Scientist: The target is the acetolactate synthase small subunit from Rhizobiaceae, possibly just one domain of it: MLIQQLPDEPVAGAIIVKLYRYGDEVRGYVRQVVDPSKDDVIFPGEEMEPEAAFRLAEAHSRGEAPIYVELVEDVQWDSNWGTLIS

The starting nanobody, numbered sequentially like the target, is: QVQLQESGGGLVQAGGSLRLSCTTSGFTFGGRSMSWFRQAPGEEREFVGAISSSDGRTDYADSVKGRFTISRDNAKNTFYLQMNSLKTEDTAVYYCAKGFVYFLFGNIHAYDYWGQGTQVTVSS

A model of the two together, with the target as the first chain:
Amino acid sequence: MLIQQLPDEPVAGAIIVKLYRYGDEVRGYVRQVVDPSKDDVIFPGEEMEPEAAFRLAEAHSRGEAPIYVELVEDVQWDSNWGTLIS
Amino acid sequence: QVQLQESGGGLVQAGGSLRLSCTTSGFTFGGRSMSWFRQAPGEEREFVGAISSSDGRTDYADSVKGRFTISRDNAKNTFYLQMNSLKTEDTAVYYCAKGFVYFLFGNIHAYDYWGQGTQVTVSS
Repeated sequence: MLIQQLPDEPVAGAIIVKLYRYGDEVRGYVRQVVDPSKDDVIFPGEEMEPEAAFRLAEAHSRGEAPIYVELVEDVQWDSNWGTLIS
Repeated sequence: QVQLQESGGGLVQAGGSLRLSCTTSGFTFGGRSMSWFRQAPGEEREFVGAISSSDGRTDYADSVKGRFTISRDNAKNTFYLQMNSLKTEDTAVYYCAKGFVYFLFGNIHAYDYWGQGTQVTVSS
């Protein structure tokens, strides 16, 4: 799966996987951009392991919405998640 | 630009009450969730509680359940933290925080915007 880094202003409908470190683990959640004036929609309501986050993002994208990733706290890309492109 | 400003901190005796306010700008309030955190000297920032934008659901840290209540006033773009039965252990700088989602109440990584904090000091 080809994945792009989060741009400054993602389009409405974009699906964003945010990955961060908590202790020794990498955790994440998936959100979808709705409206600049409102909270984004979250899928599901809890944090998850990165592989699960990308599966959920792909399912909700359905090949139409762009999928972006946001890596924070020095999270390193794992090739098992997909191919990270600029 | 999103900005958050806490107010209402001060000195209070143990057993007393205090209400903090978090005034927000740069976003429409009705679709927004918010959380309160606190930090005592020499400690990490600790989750206090949060309120959901969608249904008004609240959640609290075990240490404050039953004593603290979060509410909101959308007309004033303000969130409140009502603190009752205060203990000396509640002494801290209190922060409001905002992220893009309600998710991850206790997880600081869910929050992208933070206020500058307001000091609460509980004397015995």

Colleague: All structures and binding outcomes here are computed predictions, with no experimental measurement behind them.

Scientist: Is the nanobody's Gly31Arg mutant, in CDR1, going to bind the target worse?

Colleague: Yes, it's predicted to be worse. A long, positive side chain replaces flexible glycine, but neither version has a reliable placement on the target, so contacts can't explain the result. The starting design remains the baseline.

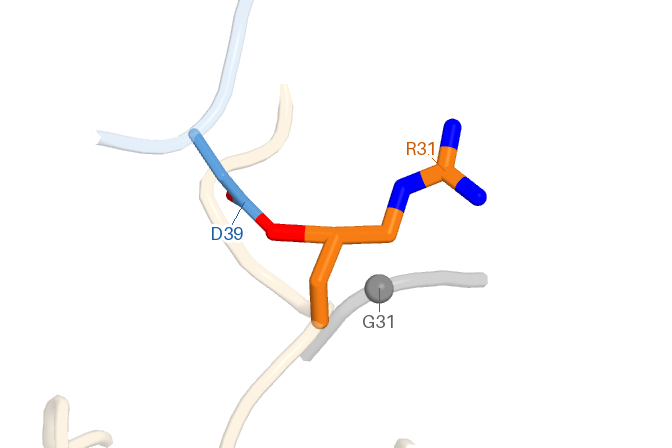
Gly31Arg near target Asp39, with the old binder overlaid on the new model, the old residue gray, the new orange and target residues blue. In every panel, a dashed line is a polar contact in that particular model; only those that persist from model to model count as bonds in the text.

Scientist: Is Arg32Phe with Ser33Gly, also in CDR1, neutral for binding?

Colleague: No, it's predicted to be detrimental. The loop trades a positive charge for an aromatic ring and loses a hydroxyl. The binding arrangement stays uncertain, and neither mutation is kept.

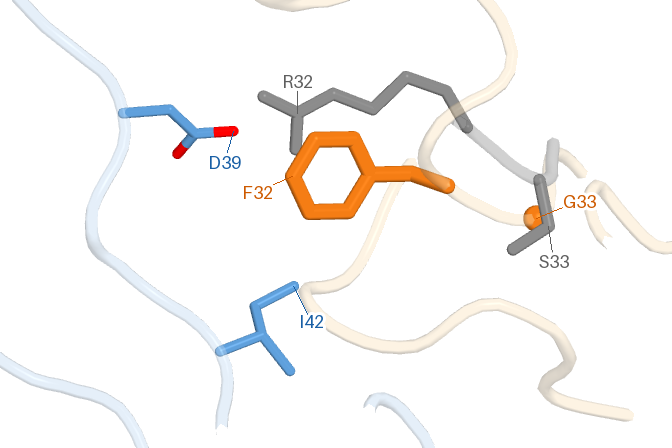
Arg32Phe and Ser33Gly near target Asp39 and Ile42, with the old binder overlaid on the new model.

Scientist: Is Phe100Tyr, in CDR3, a better binder than the baseline?

Colleague: Yes, it's predicted to be better, and it becomes the baseline. The nanobody now takes a well-defined position, with its Tyr100 resting against target Arg31 and Asp40 and forming a backbone-to-backbone hydrogen bond with Asp40. That bond doesn't use the added hydroxyl, so why tyrosine beats phenylalanine is unclear.

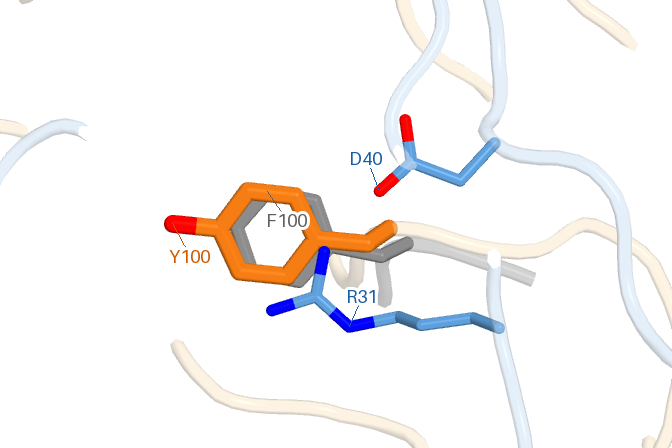
Phe100Tyr with target Arg31 and Asp40.

Scientist: Is Phe103Leu with His109Arg, in CDR3, harmful or helpful?

Colleague: Harmful, according to the prediction. In the baseline, binder Phe103 lies against target Ile42, while binder His109 meets target Tyr20 and hydrogen-bonds to Lys18, Arg21 and Glu73. The mutant has no dependable placement. Both rings may supply shapes that their replacements can't match, but the effects aren't separable.

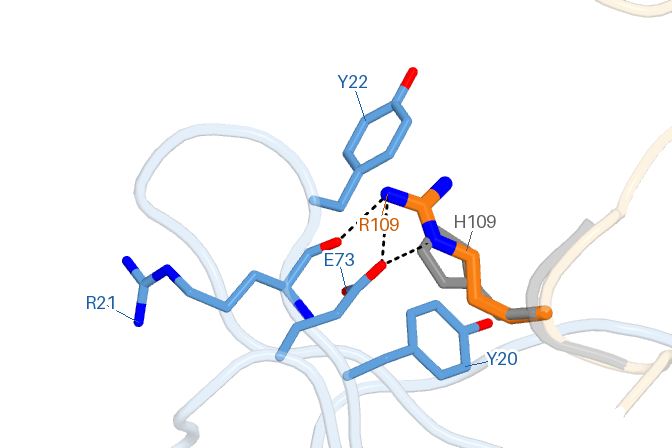
His109Arg with target Tyr20, Arg21, Tyr22 and Glu73.

Scientist: Is Tyr102Asn with Asn107Tyr, in the same loop, going to bind worse?

Colleague: Yes, far worse in the model, with no settled arrangement. Binder Tyr102 only grazes target Asp39, whereas binder Asn107 hydrogen-bonds to target Tyr20 and Glu47. Replacing that compact amide with a large ring is a plausible cause, though the other mutation could contribute.

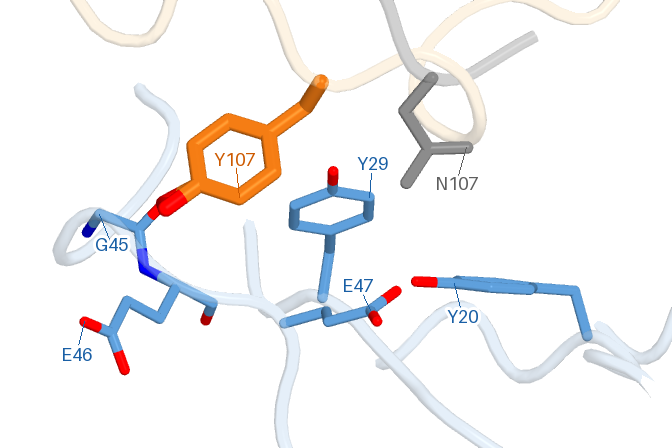
Asn107Tyr with target Tyr20, Tyr29, Glu46 and Glu47.

Scientist: Is Ser33Arg in CDR1 with Ser53Glu in CDR2 a neutral change?

Colleague: No, it's predicted to be strongly detrimental, and the placement becomes uncertain. Both binder serines hydrogen-bond to target Asp39 in the baseline. Glutamate could repel that aspartate, and arginine, despite its complementary charge, may be too long for the space.

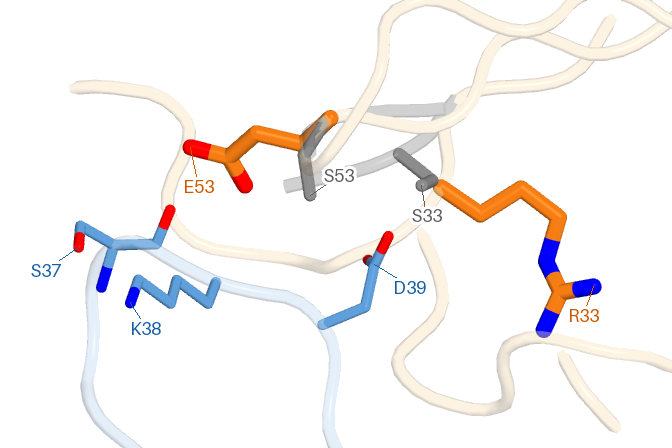
Ser33Arg and Ser53Glu overlaid on the baseline complex, near target Ser37, Lys38 and Asp39.

Scientist: Does Ser52Asn, in CDR2, make a better binder than the baseline?

Colleague: No, a far poorer one is predicted, with no clear position on the target. Binder Ser52 has no consistent target contact to lose, so the contacts don't explain why the larger amide fares so badly.

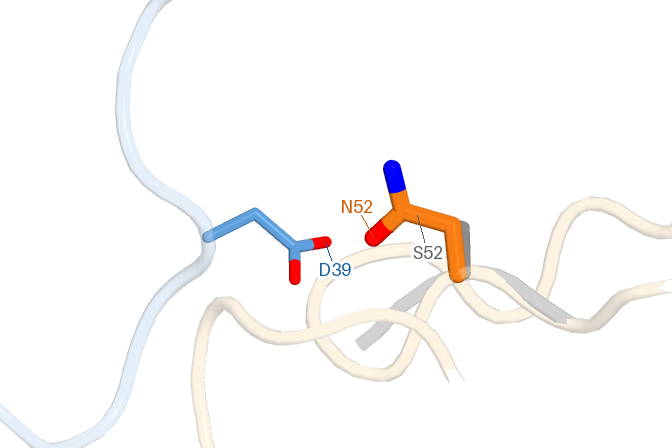
Ser52Asn overlaid on the baseline complex, near target Asp39.

Scientist: Is Ser33Asn alone harmful or helpful?

Colleague: Very harmful, the prediction says. Binder Ser33 hydrogen-bonds to target Asp39 through both its backbone and its hydroxyl, while the mutant can't be placed reliably. Asparagine can donate hydrogen bonds too, but its donor sits farther out, which suggests that reach matters here.

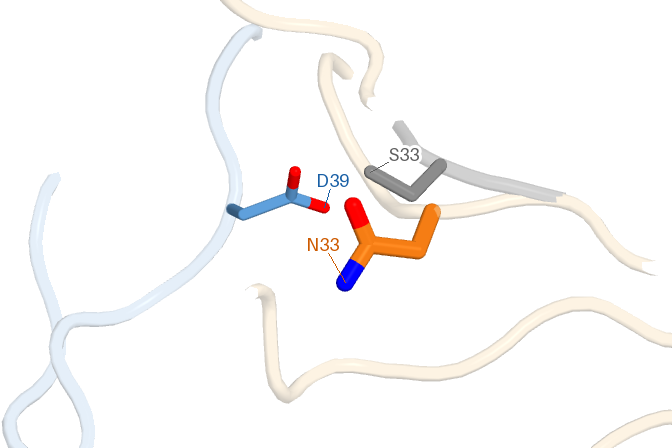
Ser33Asn overlaid on the baseline complex, beside target Asp39.

Scientist: Will Tyr100Met with Leu104Gln, in CDR3, bind worse?

Colleague: Yes, it's expected to be far worse, and its contacts are unresolved. In the baseline, binder Tyr100 leans on target Arg31 and Asp40, and binder Leu104 on target Tyr29, Ile42 and Glu46. A polar amide may suit that partly hydrophobic patch poorly, but its effect can't be separated from the methionine's.

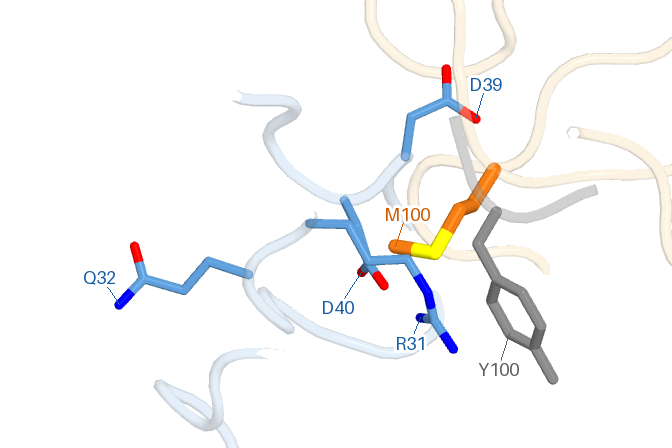
Tyr100Met overlaid on the baseline complex, near target Arg31, Gln32, Asp39 and Asp40.

Scientist: Is Arg32Gln with Tyr100Trp neutral as far as binding goes?

Colleague: No, it's computed to be highly detrimental, with no convincing placement. Binder Arg32 only skims the target loop from Asp35 to Asp40, and glutamine removes its charge. The bulkier tryptophan might disturb the backbone bond to target Asp40, although either mutation could be responsible.

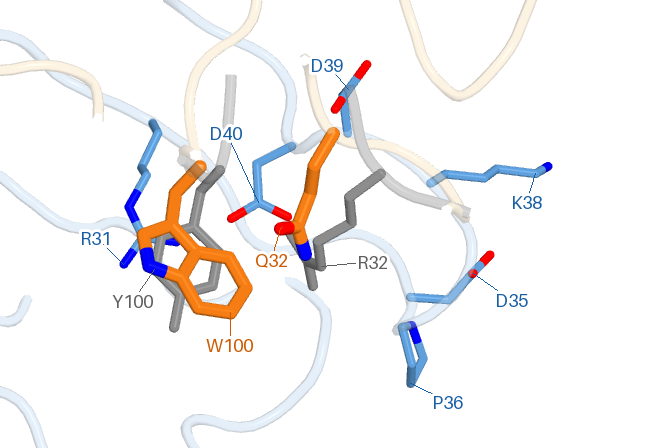
Arg32Gln and Tyr100Trp overlaid on the baseline complex, near target Arg31, Asp35, Lys38 and Asp40.

Scientist: Is the Leu104Ala mutant a better binder than the baseline?

Colleague: No, it's predicted to be poorer, and its position is uncertain. Alanine is probably too short to cover target Tyr29, Ile42 and Glu46 as leucine does. Together with the glutamine mutant, this suggests a preference for nonpolar bulk here.

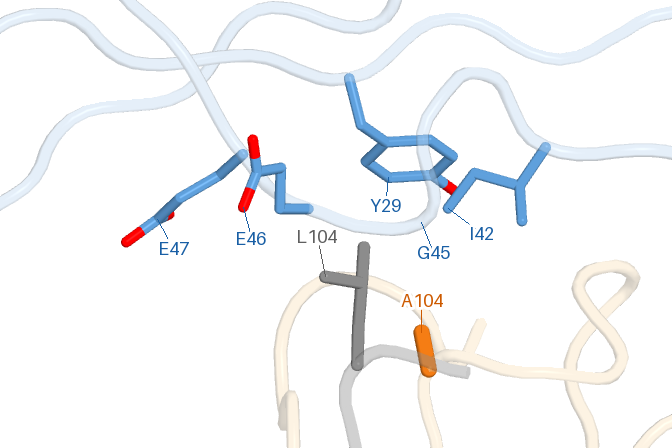
Leu104Ala overlaid on the baseline complex, near target Tyr29, Ile42 and Glu46.

Scientist: Is Ala110Leu, farther along CDR3, harmful or helpful?

Colleague: Very harmful, as modelled. Binder Ala110 just brushes target Tyr29, and with leucine the complex is no longer well defined. There may be little room for a branched side chain, though such a light contact doesn't establish that.

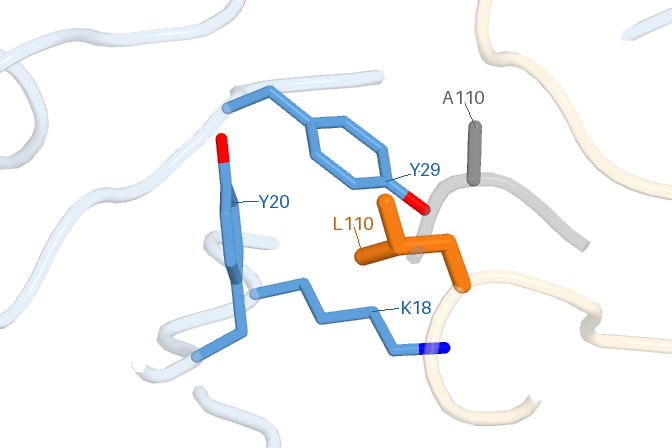
Ala110Leu with target Lys18, Tyr20 and Tyr29.

Scientist: Is Arg32Lys with Ser53Gly going to bind worse?

Colleague: No, it's predicted to bind far better, and both mutations join the baseline. Where arginine only skims the target loop, binder Lys32 hydrogen-bonds to the backbone of target Pro36 and lies along Ser37 and Lys38. Binder Gly53 gives up serine's hydrogen bond to target Asp39 and keeps only a glancing contact. The slimmer lysine may fit the loop better, and glycine may make room, but neither can take the credit alone.

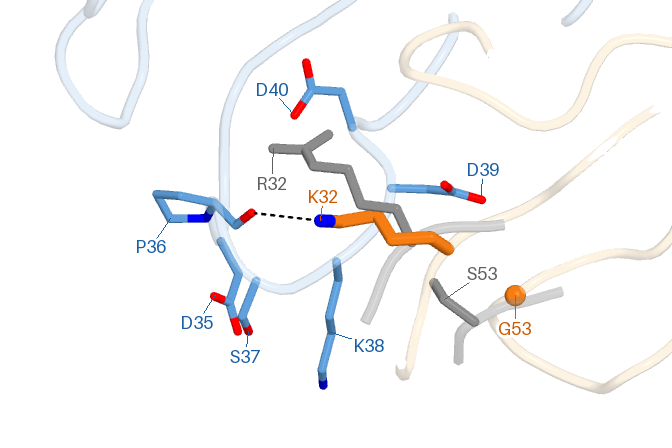
Arg32Lys and Ser53Gly with the target loop from Asp35 to Asp40.

Scientist: On this baseline, is Ser33Asn neutral?

Colleague: No, it's again predicted to be very detrimental. Binder Asn33 keeps the backbone hydrogen bond to target Asp39 but loses the side-chain one. Binder Gly31 also loses its backbone bond to that aspartate, and binder Lys32 its packing against target Lys38. Serine therefore seems to hold its neighbours in position too.

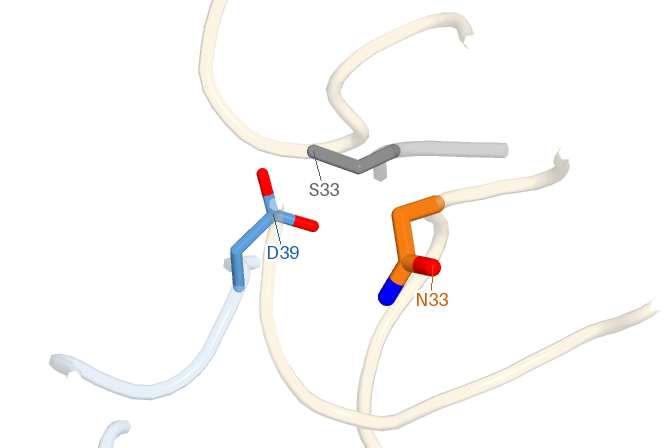
Ser33Asn with target Asp39.

Scientist: Does Thr28Tyr in CDR1 with Asp112Leu in CDR3 bind better than the baseline?

Colleague: No, it's modelled as far poorer, without a reliable placement. In the baseline, binder Thr28 sits against target Ser37, and binder Asp112 forms a salt bridge with target Lys18, though near the like-charged Glu70. Leucine removes both attraction and repulsion. Losing the bridge may dominate, or the tyrosine may crowd the target loop.

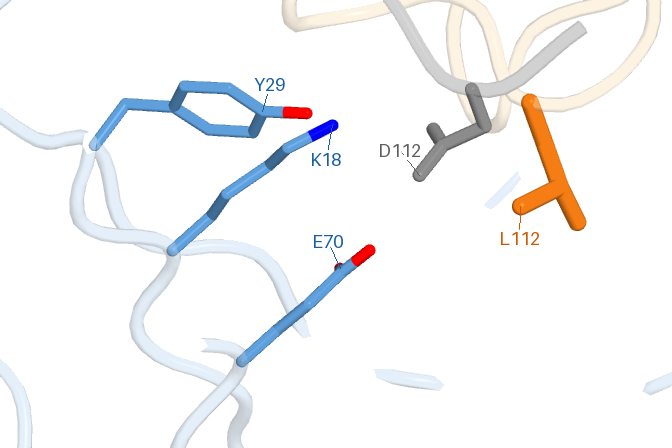
Asp112Leu with target Lys18, Tyr29 and Glu70.

Scientist: Is Gly31Tyr harmful or helpful?

Colleague: Harmful, by the prediction. Binder Tyr31 gains packing against target Lys38, but glycine's backbone-to-backbone bond with target Asp39 disappears. Since arginine also fares worse here, the loop may need a backbone shape that glycine adopts most easily.

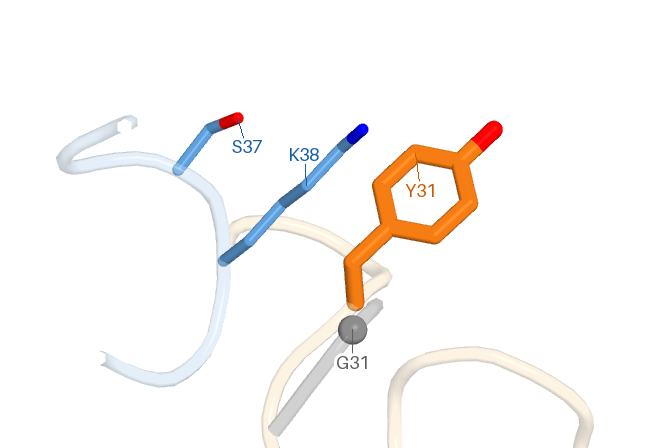
Gly31Tyr with target Ser37 and Lys38.

Scientist: Is Tyr100Lys with Val101Gly, in CDR3, going to bind worse?

Colleague: No, it's predicted to be better, and both are carried forward. Binder Lys100 keeps the backbone bond with target Asp40 and still lies against target Arg31, despite their like charges. Binder Val101 nestles against target Tyr29, Arg31, Asp40 and Ile42, whereas Gly101 only grazes Asp39, Asp40 and Ile42. These contacts don't explain the gain. Glycine might let the loop relax, but neither mutation is seen alone.

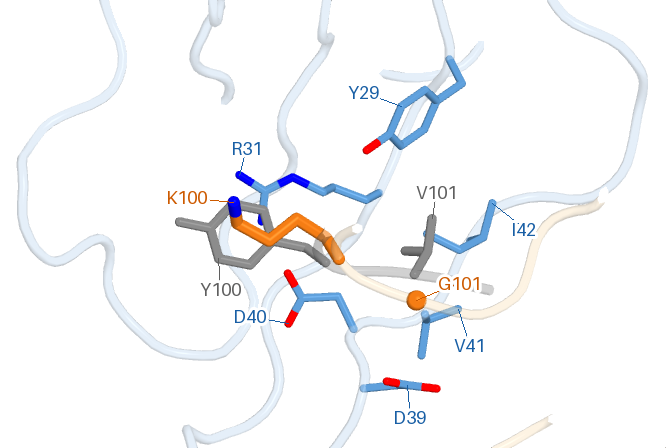
Tyr100Lys and Val101Gly with target Tyr29, Arg31, Asp39, Asp40 and Ile42.

Scientist: Is Ser33Arg in CDR1 with Phe105Val in CDR3 a neutral change?

Colleague: No, it's predicted to be severely detrimental, leaving the arrangement unresolved. Arginine removes the hydroxyl that bonds to target Asp39. Valine removes a ring that spreads over target Tyr29, Glu46 and Glu47, and probably can't span that surface. Either loss could matter.

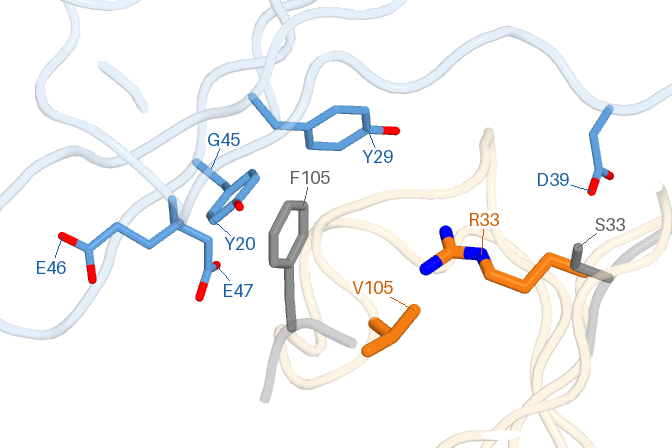
Ser33Arg and Phe105Val overlaid on the baseline complex, near target Tyr29, Asp39, Glu46 and Glu47.

Scientist: Is Asn107Ile with His109Met a better binder than the baseline?

Colleague: No, it's expected to be far poorer, with no trustworthy placement. In this baseline, binder Asn107 meets target Tyr20 and Tyr22 and hydrogen-bonds to the Arg21 backbone. Binder His109 rests on target Tyr20 and bonds through its own backbone to Lys18. Isoleucine's side chain can't hydrogen-bond and methionine has no ring, so the pair probably matches this strand poorly.

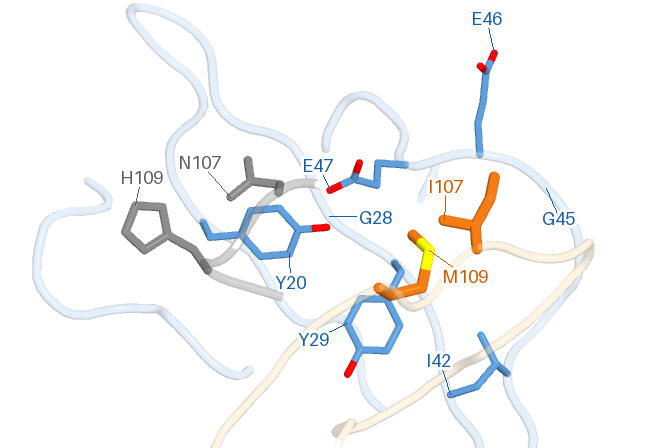
Asn107Ile and His109Met overlaid on the baseline complex, near target Tyr20, Tyr29 and Glu47.

Scientist: Which design is best overall?

Colleague: The one carrying Arg32Lys, Ser53Gly, Phe100Lys and Val101Gly relative to the start. It's predicted to bind far better than the start, with a confidently modelled interface: QVQLQESGGGLVQAGGSLRLSCTTSGFTFGGKSMSWFRQAPGEEREFVGAISGSDGRTDYADSVKGRFTISRDNAKNTFYLQMNSLKTEDTAVYYCAKGKGYFLFGNIHAYDYWGQGTQVTVSS

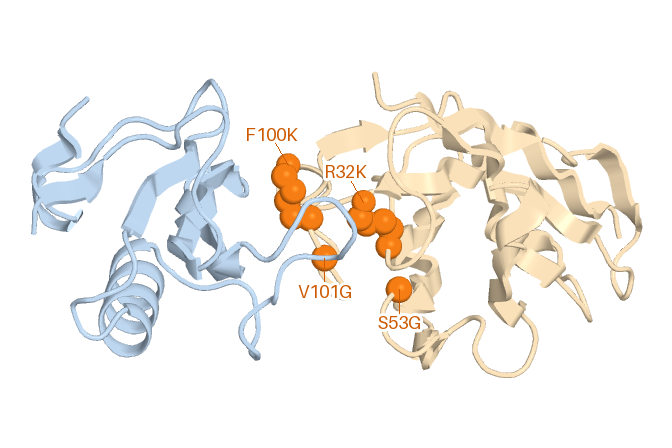
The whole final complex, with the target pale blue, the binder pale orange and side chains that differ from the start as orange spheres.

Scientist: So what does this target want from a binder?

Colleague: The predictions favor a CDR1 fitted closely to the target loop from Pro36 to Asp39. Binder Gly31 and the short hydroxyl side chain of Ser33 hold target Asp39, while binder Thr28 and Lys32 lie along the loop. Lys32 is favored together with Gly53 in CDR2.

In CDR3, they favor a backbone bond from position 100 to target Asp40, best with lysine followed by glycine. The binder's aromatic Phe103 and Phe105 cover the patch around target Tyr29, Ile42 and Glu46, and its polar Asn107 and His109 follow the strand around target Tyr20. Target Lys18 takes hydrogen bonds from the backbones of binder His109 and the small Ala110, plus a salt bridge from binder Asp112.

They argue against enlarging binder positions 31, 33, 52 or 110, or shrinking Leu104. Less certainly, because those mutations come in pairs, they also disfavor an acid beside target Asp39, losing the rings at binder 103 and 105, and hydrophobic replacements at binder 107, 109 and 112.